# Shaping a minibinder for an ester cyclase

This site on an ester cyclase from Actinomycetes poses a problem of mixed chemistry. It is built largely from β-strands, where valines, leucine and aromatic rings lie close to acidic and basic side chains. A binder has to cover the greasy parts while leaving the nearby charges access to water or a suitable partner.

The target sequence: MKDLSWAKAYIETFASGSSGVLAHWADRDDIVHEDPVLGQRSTKRSDVAATFDIYANSDRTNGVGIHTFRADEFFGDERCGVTHWTWVAEDCAEFLGMPTNGKTLTTTGVSVDIFDEQGLIVRELAYWDAVGIAEQLGLPLKKPAQSW

The starting 94-residue minibinder: DDFEALIEIVDDFYRKLFSGDGDNEELILKYKPIILLVKVLGRLLAAKIPLDNIDKIIKAFEYFAKNREAFEEFKEFLKKNSPEEIVEYLKSVS

Predicted structure:
Amino acid sequence: MKDLSWAKAYIETFASGSSGVLAHWADRDDIVHEDPVLGQRSTKRSDVAATFDIYANSDRTNGVGIHTFRADEFFGDERCGVTHWTWVAEDCAEFLGMPTNGKTLTTTGVSVDIFDEQGLIVRELAYWDAVGIAEQLGLPLKKPAQSW
Amino acid sequence: DDFEALIEIVDDFYRKLFSGDGDNEELILKYKPIILLVKVLGRLLAAKIPLDNIDKIIKAFEYFAKNREAFEEFKEFLKKNSPEEIVEYLKSVS
């Protein structure tokens, strides 16, 4: 059954690294993971796994940070689900090339997941509030000359 | 009317928001309306509500992206209303 409990279980695998995450993904050559905010699109299982590796970090001293996700809401069924999540990052040296100066960062986002007949993810799309993070870092909130 | 169409709808909205030039203050809300749109569409589809009025729903969120007061008012409306009432509200924003 796809519900909030599923979303929480999936998100909990992020701390386990790629093997835990990929247990929820279909073993197919036409999978897609996309994060337009970061300009990322992965279509191979190994590349999808690599996008989650940062979230498995437990070392507070290497500048990578401790990244925690919490599933807040879920809407969907066995074919498609929308998860609203909260993200917190502690002890990052930088975010998107900008120094954090020790600030704990937080934002919210959504993920849309498409499932196969076995309930495994074939496609995931994420959107999240990068402007909210820029505000936390004290960056100018003016639109750049070109979009991302 | 499957959740499978959701990704295309959201992607089109994202491209429209990020393709135009506007006042930087108007663009501060850019990601917040798309996050809420995805949540609302997910909620409507989970309730099996037809997306017959998707064009009006998108226009409402384009308006929310440019009007913080309207956006915050809609967020408060969401807390207390059914999926059917949400559709009617969004149809009336334009």

All structures and binding effects here come from computation, and none has been measured.

The binder presents two helices. In the first, Phe3, Leu6, Ile7, Val10 and Tyr14 cover a stretch running from the target's Cys80 past Val112 to Tyr127 and Pro36. In the second, Ile35 and Val38 rest on the target's Val110, while Lys32 and Lys39 pair with the target's Asp129 and Glu73.

Every mutation is in the binder. Each variant is compared with the reference, meaning the best design so far, beginning with the starting sequence.

## F3Y and E4L

Is F3Y with E4L a predicted gain or a loss for binding? Seemingly neither; a wash.

The binder's Phe3, early in the first helix, lies against the target's Gly76, Asp77 and Cys80. Tyrosine keeps the Cys80 contact, reaches Arg79 and hydrogen-bonds to Asp77. Binder position 4, previously without a lasting contact, only grazes the target's Ile114 as leucine. The new hydrogen bond may simply replace one with water. Neither mutation is kept.

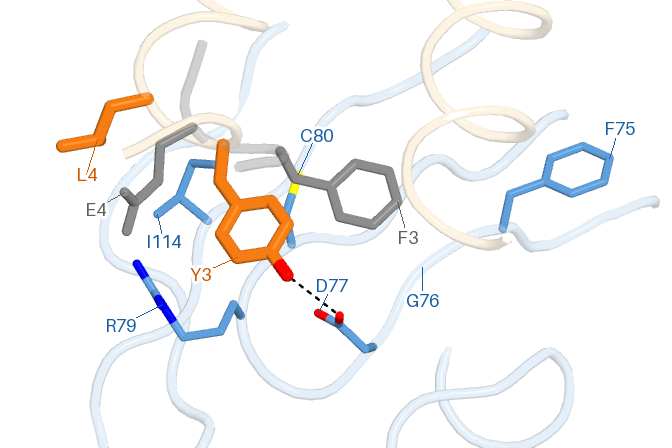
F3Y and E4L near the target's Asp77, Arg79, Cys80 and Ile114, with old side chains gray, new ones orange and target residues blue. In every panel, a dashed line is a polar contact in that particular model; the description keeps to bonds found in a majority of the models.

## I34L and K39Y

Is the variant with I34L and K39Y predicted to improve on the reference? No, it is a step backward.

Both mutations lie in the second helix. Leu34 loses the contact isoleucine makes with the target's Tyr127. Tyr39 leans on the target's Phe75, giving up lysine's salt bridge to Glu73 and its packing on His84 and Val110. The binder shifts, and either lost interaction could be responsible.

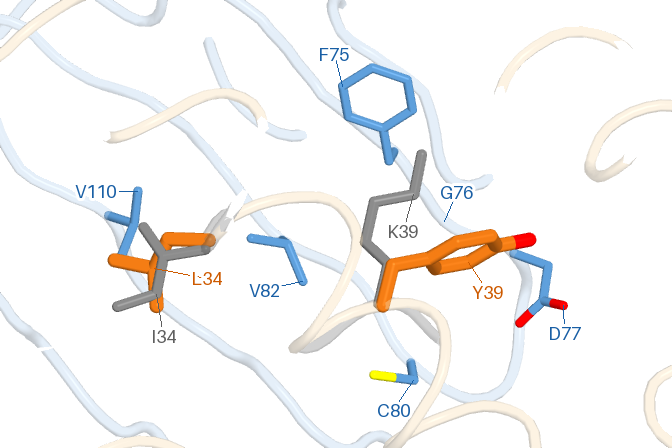
K39Y and I34L with the target's Phe75, Val82 and Val110, the old binder overlaid on the new pose.

## V10H and K32V

How do V10H and K32V affect predicted binding? Negatively, and by a wide margin.

In the reference, the binder's Val10 touches the target's Tyr127 and its Lys32 pairs with Asp129. Histidine brings a larger, polar ring to the first spot, and valine removes the charge from the second. The variant has no reliable modelled placement, so these remain possible causes only.

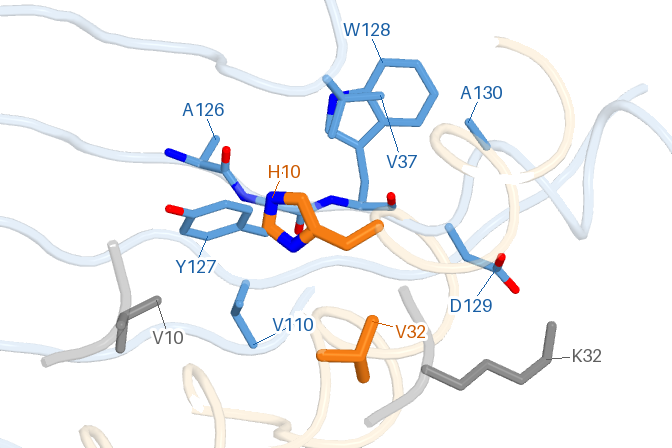
V10H and K32V placed on the earlier pose, beside the target's Tyr127 and Asp129.

## Y31F and I35L

Are Y31F and I35L together favourable or unfavourable for predicted binding? Strongly unfavourable.

The binder's Tyr31 nestles against the target's Val37, Val131 and Trp148, while Ile35, a turn further along, covers Gly109, Val110, Trp128 and Asp129. Removing a hydroxyl and moving a branch point seem modest changes, yet no dependable complex emerges. The fit here may demand an exact shape, though the two effects cannot be separated.

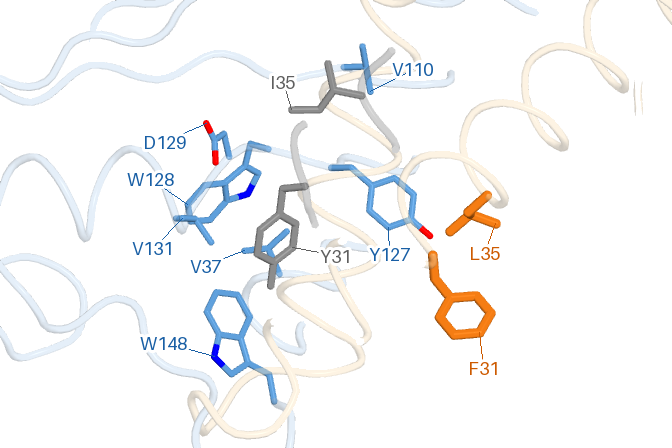
I35L and Y31F placed on the earlier pose, among the target's Val37, Val110, Trp128 and Trp148.

## E4K and Y14L

What happens to predicted affinity when E4K and Y14L are introduced? It falls.

The binder's Tyr14 touches the target's Pro36 and Tyr127 and hydrogen-bonds to the Pro36 backbone. Leucine reaches both residues but has no polar group to offer, and Lys4 merely brushes the target's Ile114. The binder's Ile7 and Val10 also lose contact with the target's Leu125 and Tyr127, respectively, suggesting that the first helix sits less snugly.

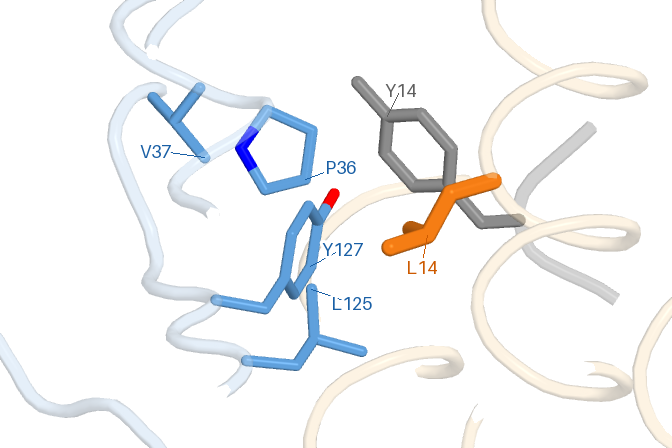
Y14L beside the target's Pro36, Val37 and Tyr127.

## F3Y and Y14Q

Does F3Y with Y14Q reduce predicted binding? No, binding holds.

The binder's Tyr3 again hydrogen-bonds to the target's Asp77. Gln14 keeps tyrosine's packing on the target's Pro36 and Tyr127, and trades the backbone hydrogen bond for one to Tyr127. Set beside the leucine variant, this hints that polarity matters more than a ring at position 14. The reference is unchanged.

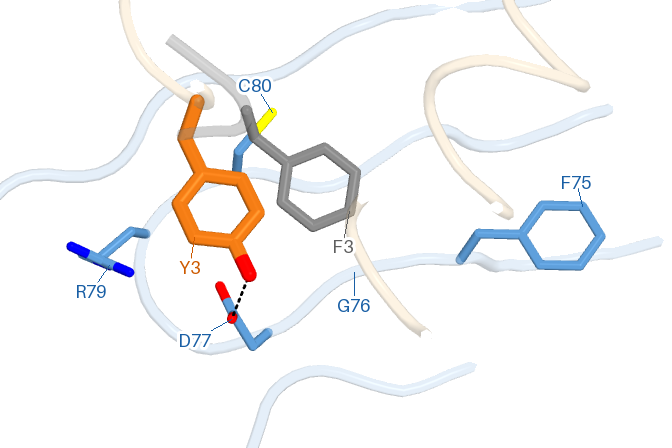
F3Y beside the target's Asp77, Arg79 and Cys80.

## E4M and K32R

Would you call E4M with K32R a gain or a loss? In the prediction it is neither.

Met4 reaches the target's Ile114, which glutamate does not. Arg32 preserves lysine's salt bridge with the target's Asp129 and adds another to Glu135. Elsewhere some contacts lapse, including the binder's Tyr14 hydrogen bond to the target's Pro36, so gains and losses may cancel. Neither mutation carries forward.

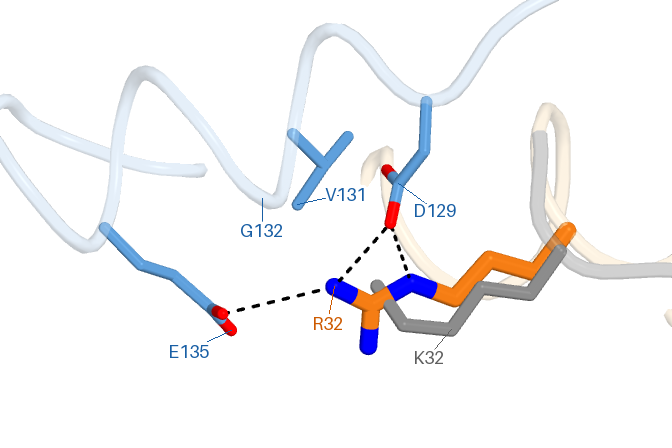
K32R with the target's Asp129 and Glu135.

## Y14H and R43I

Is the variant with Y14H and R43I expected to improve on the reference? Yes, and the improvement is large.

His14 leaves the target's Pro36, where tyrosine binds the backbone, and both packs against and hydrogen-bonds to Tyr127. In the second helix, Ile43 rests on the target's Phe75 just as arginine does, but without a charge beside the ring. A compact polar ring and a nonpolar cover plausibly suit these two spots, although neither can claim the gain alone. This variant becomes the reference.

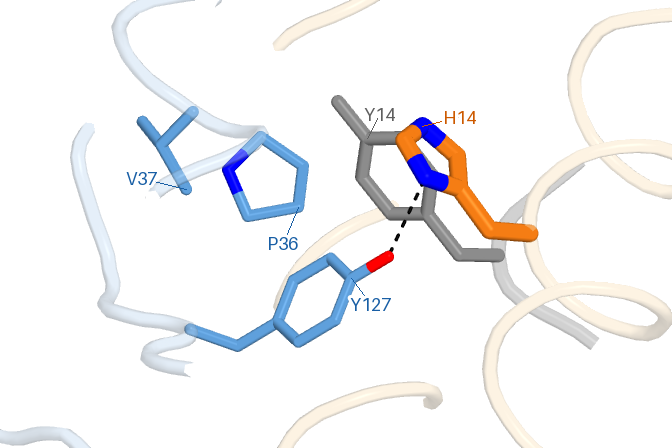
Y14H beside the target's Pro36, Val37 and Tyr127.

## Y31R and K32E

How is predicted binding affected by Y31R and K32E? Negatively.

The binder's Tyr31 rests on the target's Val37, whereas arginine only skims that residue and its largely nonpolar neighbours. Glu32 replaces lysine's salt bridge with an acid that hardly reaches the target's Asp129 and would tend to repel it. Both changes look poorly matched, and both are dropped.

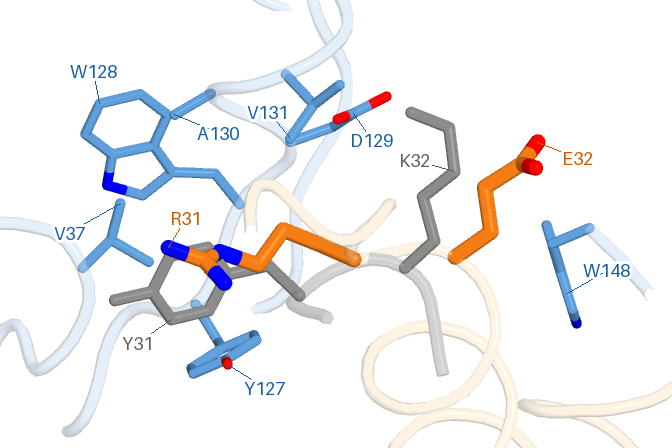
Y31R and K32E near the target's Val37, Asp129 and Trp148.

## F3Y and E4D

Is F3Y with E4D computed to be favourable or unfavourable? Neither; it looks neutral.

Tyr3 retains phenylalanine's contact with the target's Cys80, adding Arg79 and the familiar hydrogen bond to Asp77. Asp4, like the glutamate it replaces, makes little contact, just grazing the target's Ile114. With different partner mutations, the extra hydroxyl has consistently brought no net benefit. The reference stays.

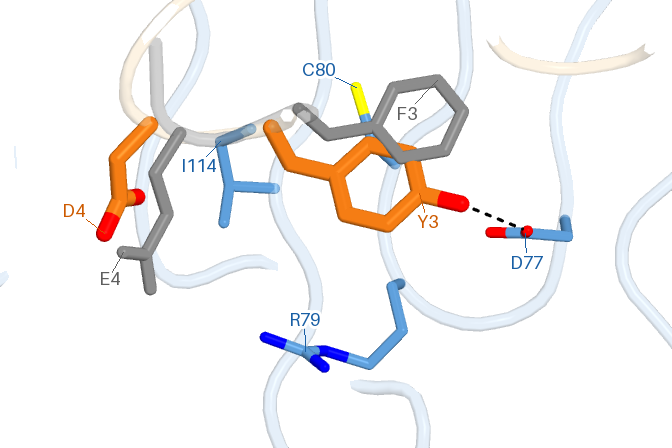
F3Y and E4D with the target's Asp77, Arg79, Cys80 and Ile114.

## L27Y and K39R

What happens to expected affinity with L27Y and K39R? It rises.

Binder position 27, in a loop, has no persistent target contact as leucine or tyrosine. At position 39, the reference's lysine pairs with the target's Glu73 and touches Phe75. Arginine keeps that salt bridge, hydrogen-bonds to His84 and lies against His84 and Val110. Its broad guanidinium group can serve two polar partners, making it the likelier contributor, though an indirect effect of Tyr27 is possible. Both mutations enter the reference.

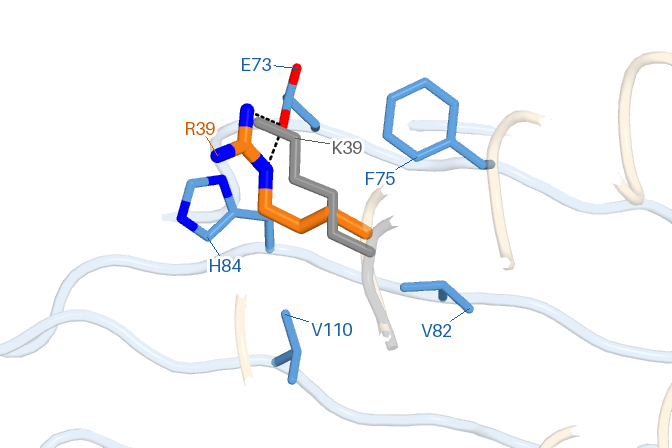
K39R among the target's Glu73, Phe75, His84 and Val110.

## F18L and R39N

Do F18L and R39N reduce predicted binding? Yes, greatly.

Asn39 still hydrogen-bonds to the target's His84, but this short, neutral side chain loses arginine's Glu73 salt bridge and Val110 contact. Leu18 scarcely reaches the target's Pro144, replacing a phenylalanine with no lasting contact. The binder moves, pulling its Ile7 off the target's Val112 and Ile114. The His84 bond alone appears insufficient to hold the arrangement.

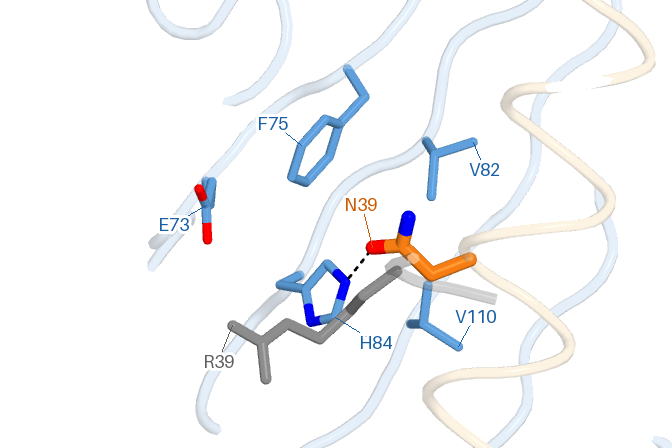
R39N with the target's Glu73, His84 and Val110.

## Y31N and V38P

Is Y31N with V38P a gain or a loss in modelled binding? Seemingly a heavy loss.

Asn31 gives up the packing of tyrosine on the target's Val37, Tyr127 and Ala130. Pro38 retains valine's contact with the target's Val110 but loses Val82, and proline lacks the backbone NH that a helix needs. The binder repositions and its Lys32 parts from the target's Asp129. Lost packing and a distorted helix could both contribute.

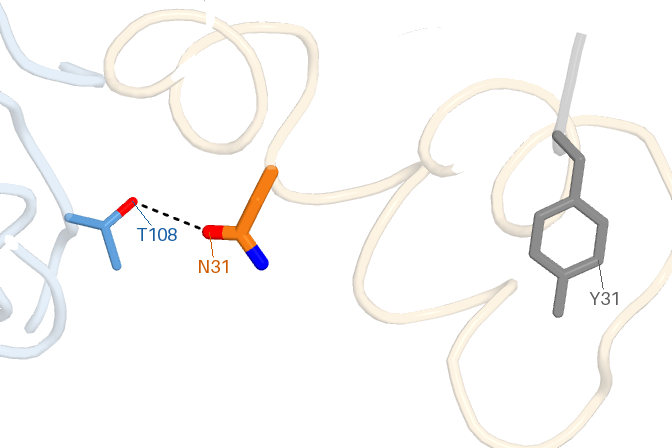
Y31N and the target's Thr108, with the old binder overlaid on the new pose.

## R39E and A46Y

Is the variant with R39E and A46Y predicted to beat the reference? No, it falls behind.

Glu39 puts a negative charge beside the target's Glu73, where arginine forms a salt bridge. The binder's small Ala46 touches the target's Phe75, while bulky tyrosine instead meets Gly76 and Cys80 and makes a backbone hydrogen bond with Arg79. The binder shifts, and its Leu6 and Ile7 leave the target's Val112. Repulsion is a plausible cause, perhaps compounded by the added bulk.

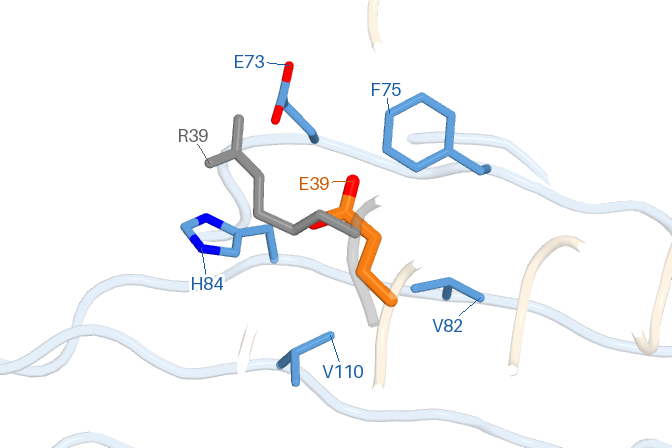
R39E beside the target's Glu73, Val82 and His84.

## F3L and I34R

How does predicted binding respond to F3L and I34R? Very negatively.

Leu3 loses the contacts phenylalanine makes with the target's Asp77 and Cys80. Arg34 only glances off the target's Tyr127, where isoleucine packs steadily. The binder's Leu6 and Ile7 also leave the target's Val112 as the complex rearranges. Weakening a nonpolar support on each helix may be enough to unseat both.

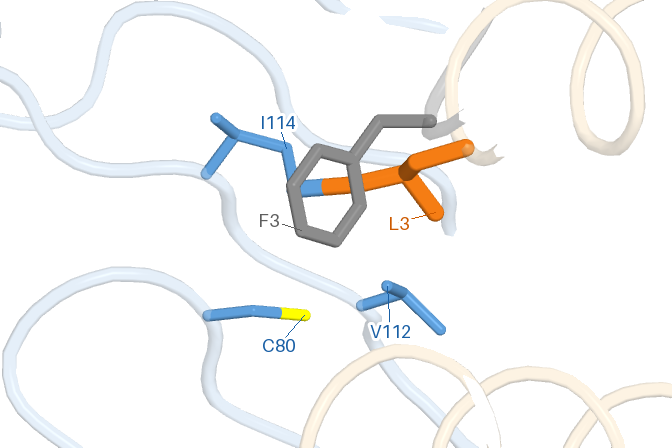
F3L with the target's Cys80, Val112 and Ile114, the old binder overlaid on the new pose.

## D11K and F18Q

Are D11K and F18Q together favourable or unfavourable? Favourable, by prediction.

In the first helix, Asp11 hardly contacts the target's Tyr127. The longer lysine forms a salt bridge with the target's Glu34, although it also approaches the positive Arg41 and Arg123. The binder's Glu8 now pairs with Arg123, possibly easing that repulsion, and its Val10 and Leu29 gain contacts with the target's Leu125 and Trp148. Position 18 has no stable target contact before or after, so the new charge network is the more apparent explanation. Both mutations are carried forward.

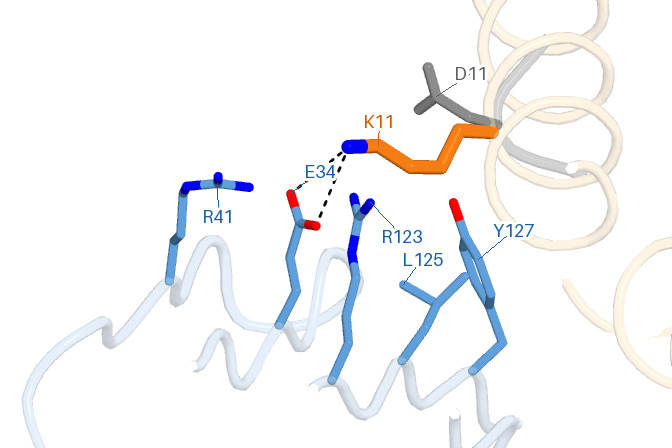
D11K among the target's Glu34, Arg41 and Arg123.

## N24F and I28L

What happens to computed affinity when N24F and I28L are introduced? It drops.

Both positions lie in the binder's loop. Phe24 meets the target's Lys142 and Lys143, where asparagine has no regular contact, and Leu28 trades isoleucine's contact with Pro144 for Val131. Meanwhile the binder's Val10, Leu29 and Tyr31 lose the target's Leu125, Trp148 and Ala130, respectively. The new loop contacts may come at the expense of more useful packing, and the reference stands.

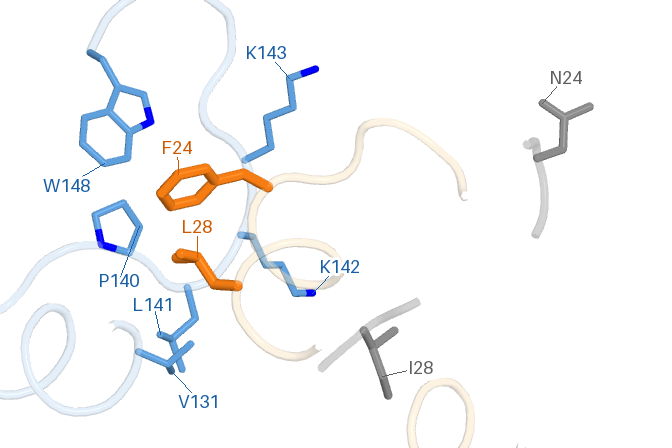
N24F and I28L near the target's Val131, Lys142 and Lys143, with the old binder overlaid on the new pose.

## What this target asks of a binder

The best design combines D11K, Y14H, F18Q, L27Y, K39R and R43I. It is predicted to bind far better than the start, with a confidently modelled interface.

Its sequence: DDFEALIEIVKDFHRKLQSGDGDNEEYILKYKPIILLVRVLGILLAAKIPLDNIDKIIKAFEYFAKNREAFEEFKEFLKKNSPEEIVEYLKSVS

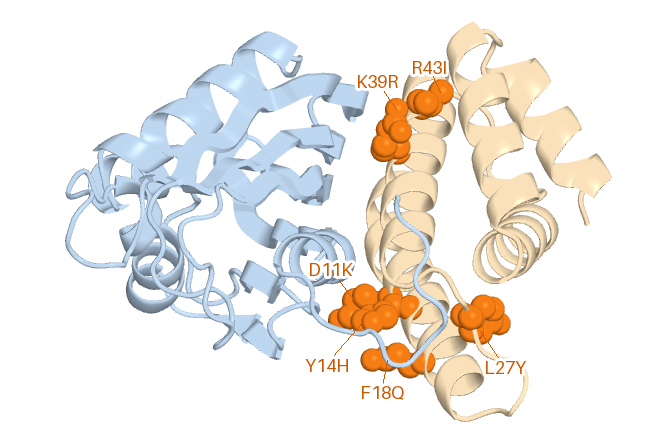
The final complex, with the target pale blue, the binder pale orange and side chains that differ from the start as orange spheres.

The predictions favour a continuous nonpolar face. On the first helix, that means an aromatic ring at position 3 against the target's Cys80, with Leu6, Ile7 and Val10 over the target's Val112, Ile114, Leu125 and Tyr127. On the second, Tyr31, Ile34, Ile35 and Val38 cover the target's Val37, Tyr127, Val110 and Val82, while Ile43 and Ala46 meet its Phe75.

Around that face, they favour matched polar groups: histidine at binder position 14 for the target's Tyr127, lysine at 11 for Glu34, lysine or arginine at 32 for Asp129, and arginine at 39 for Glu73 and His84.

They argue against removing or reversing the charges at binder positions 32 and 39, placing proline in the second helix, and disturbing positions 31, 34 and 35, even conservatively. Extra contacts from positions 3, 4 and 24 bring no evident gain. Because the mutations come in pairs, each preference for a single position remains an inference.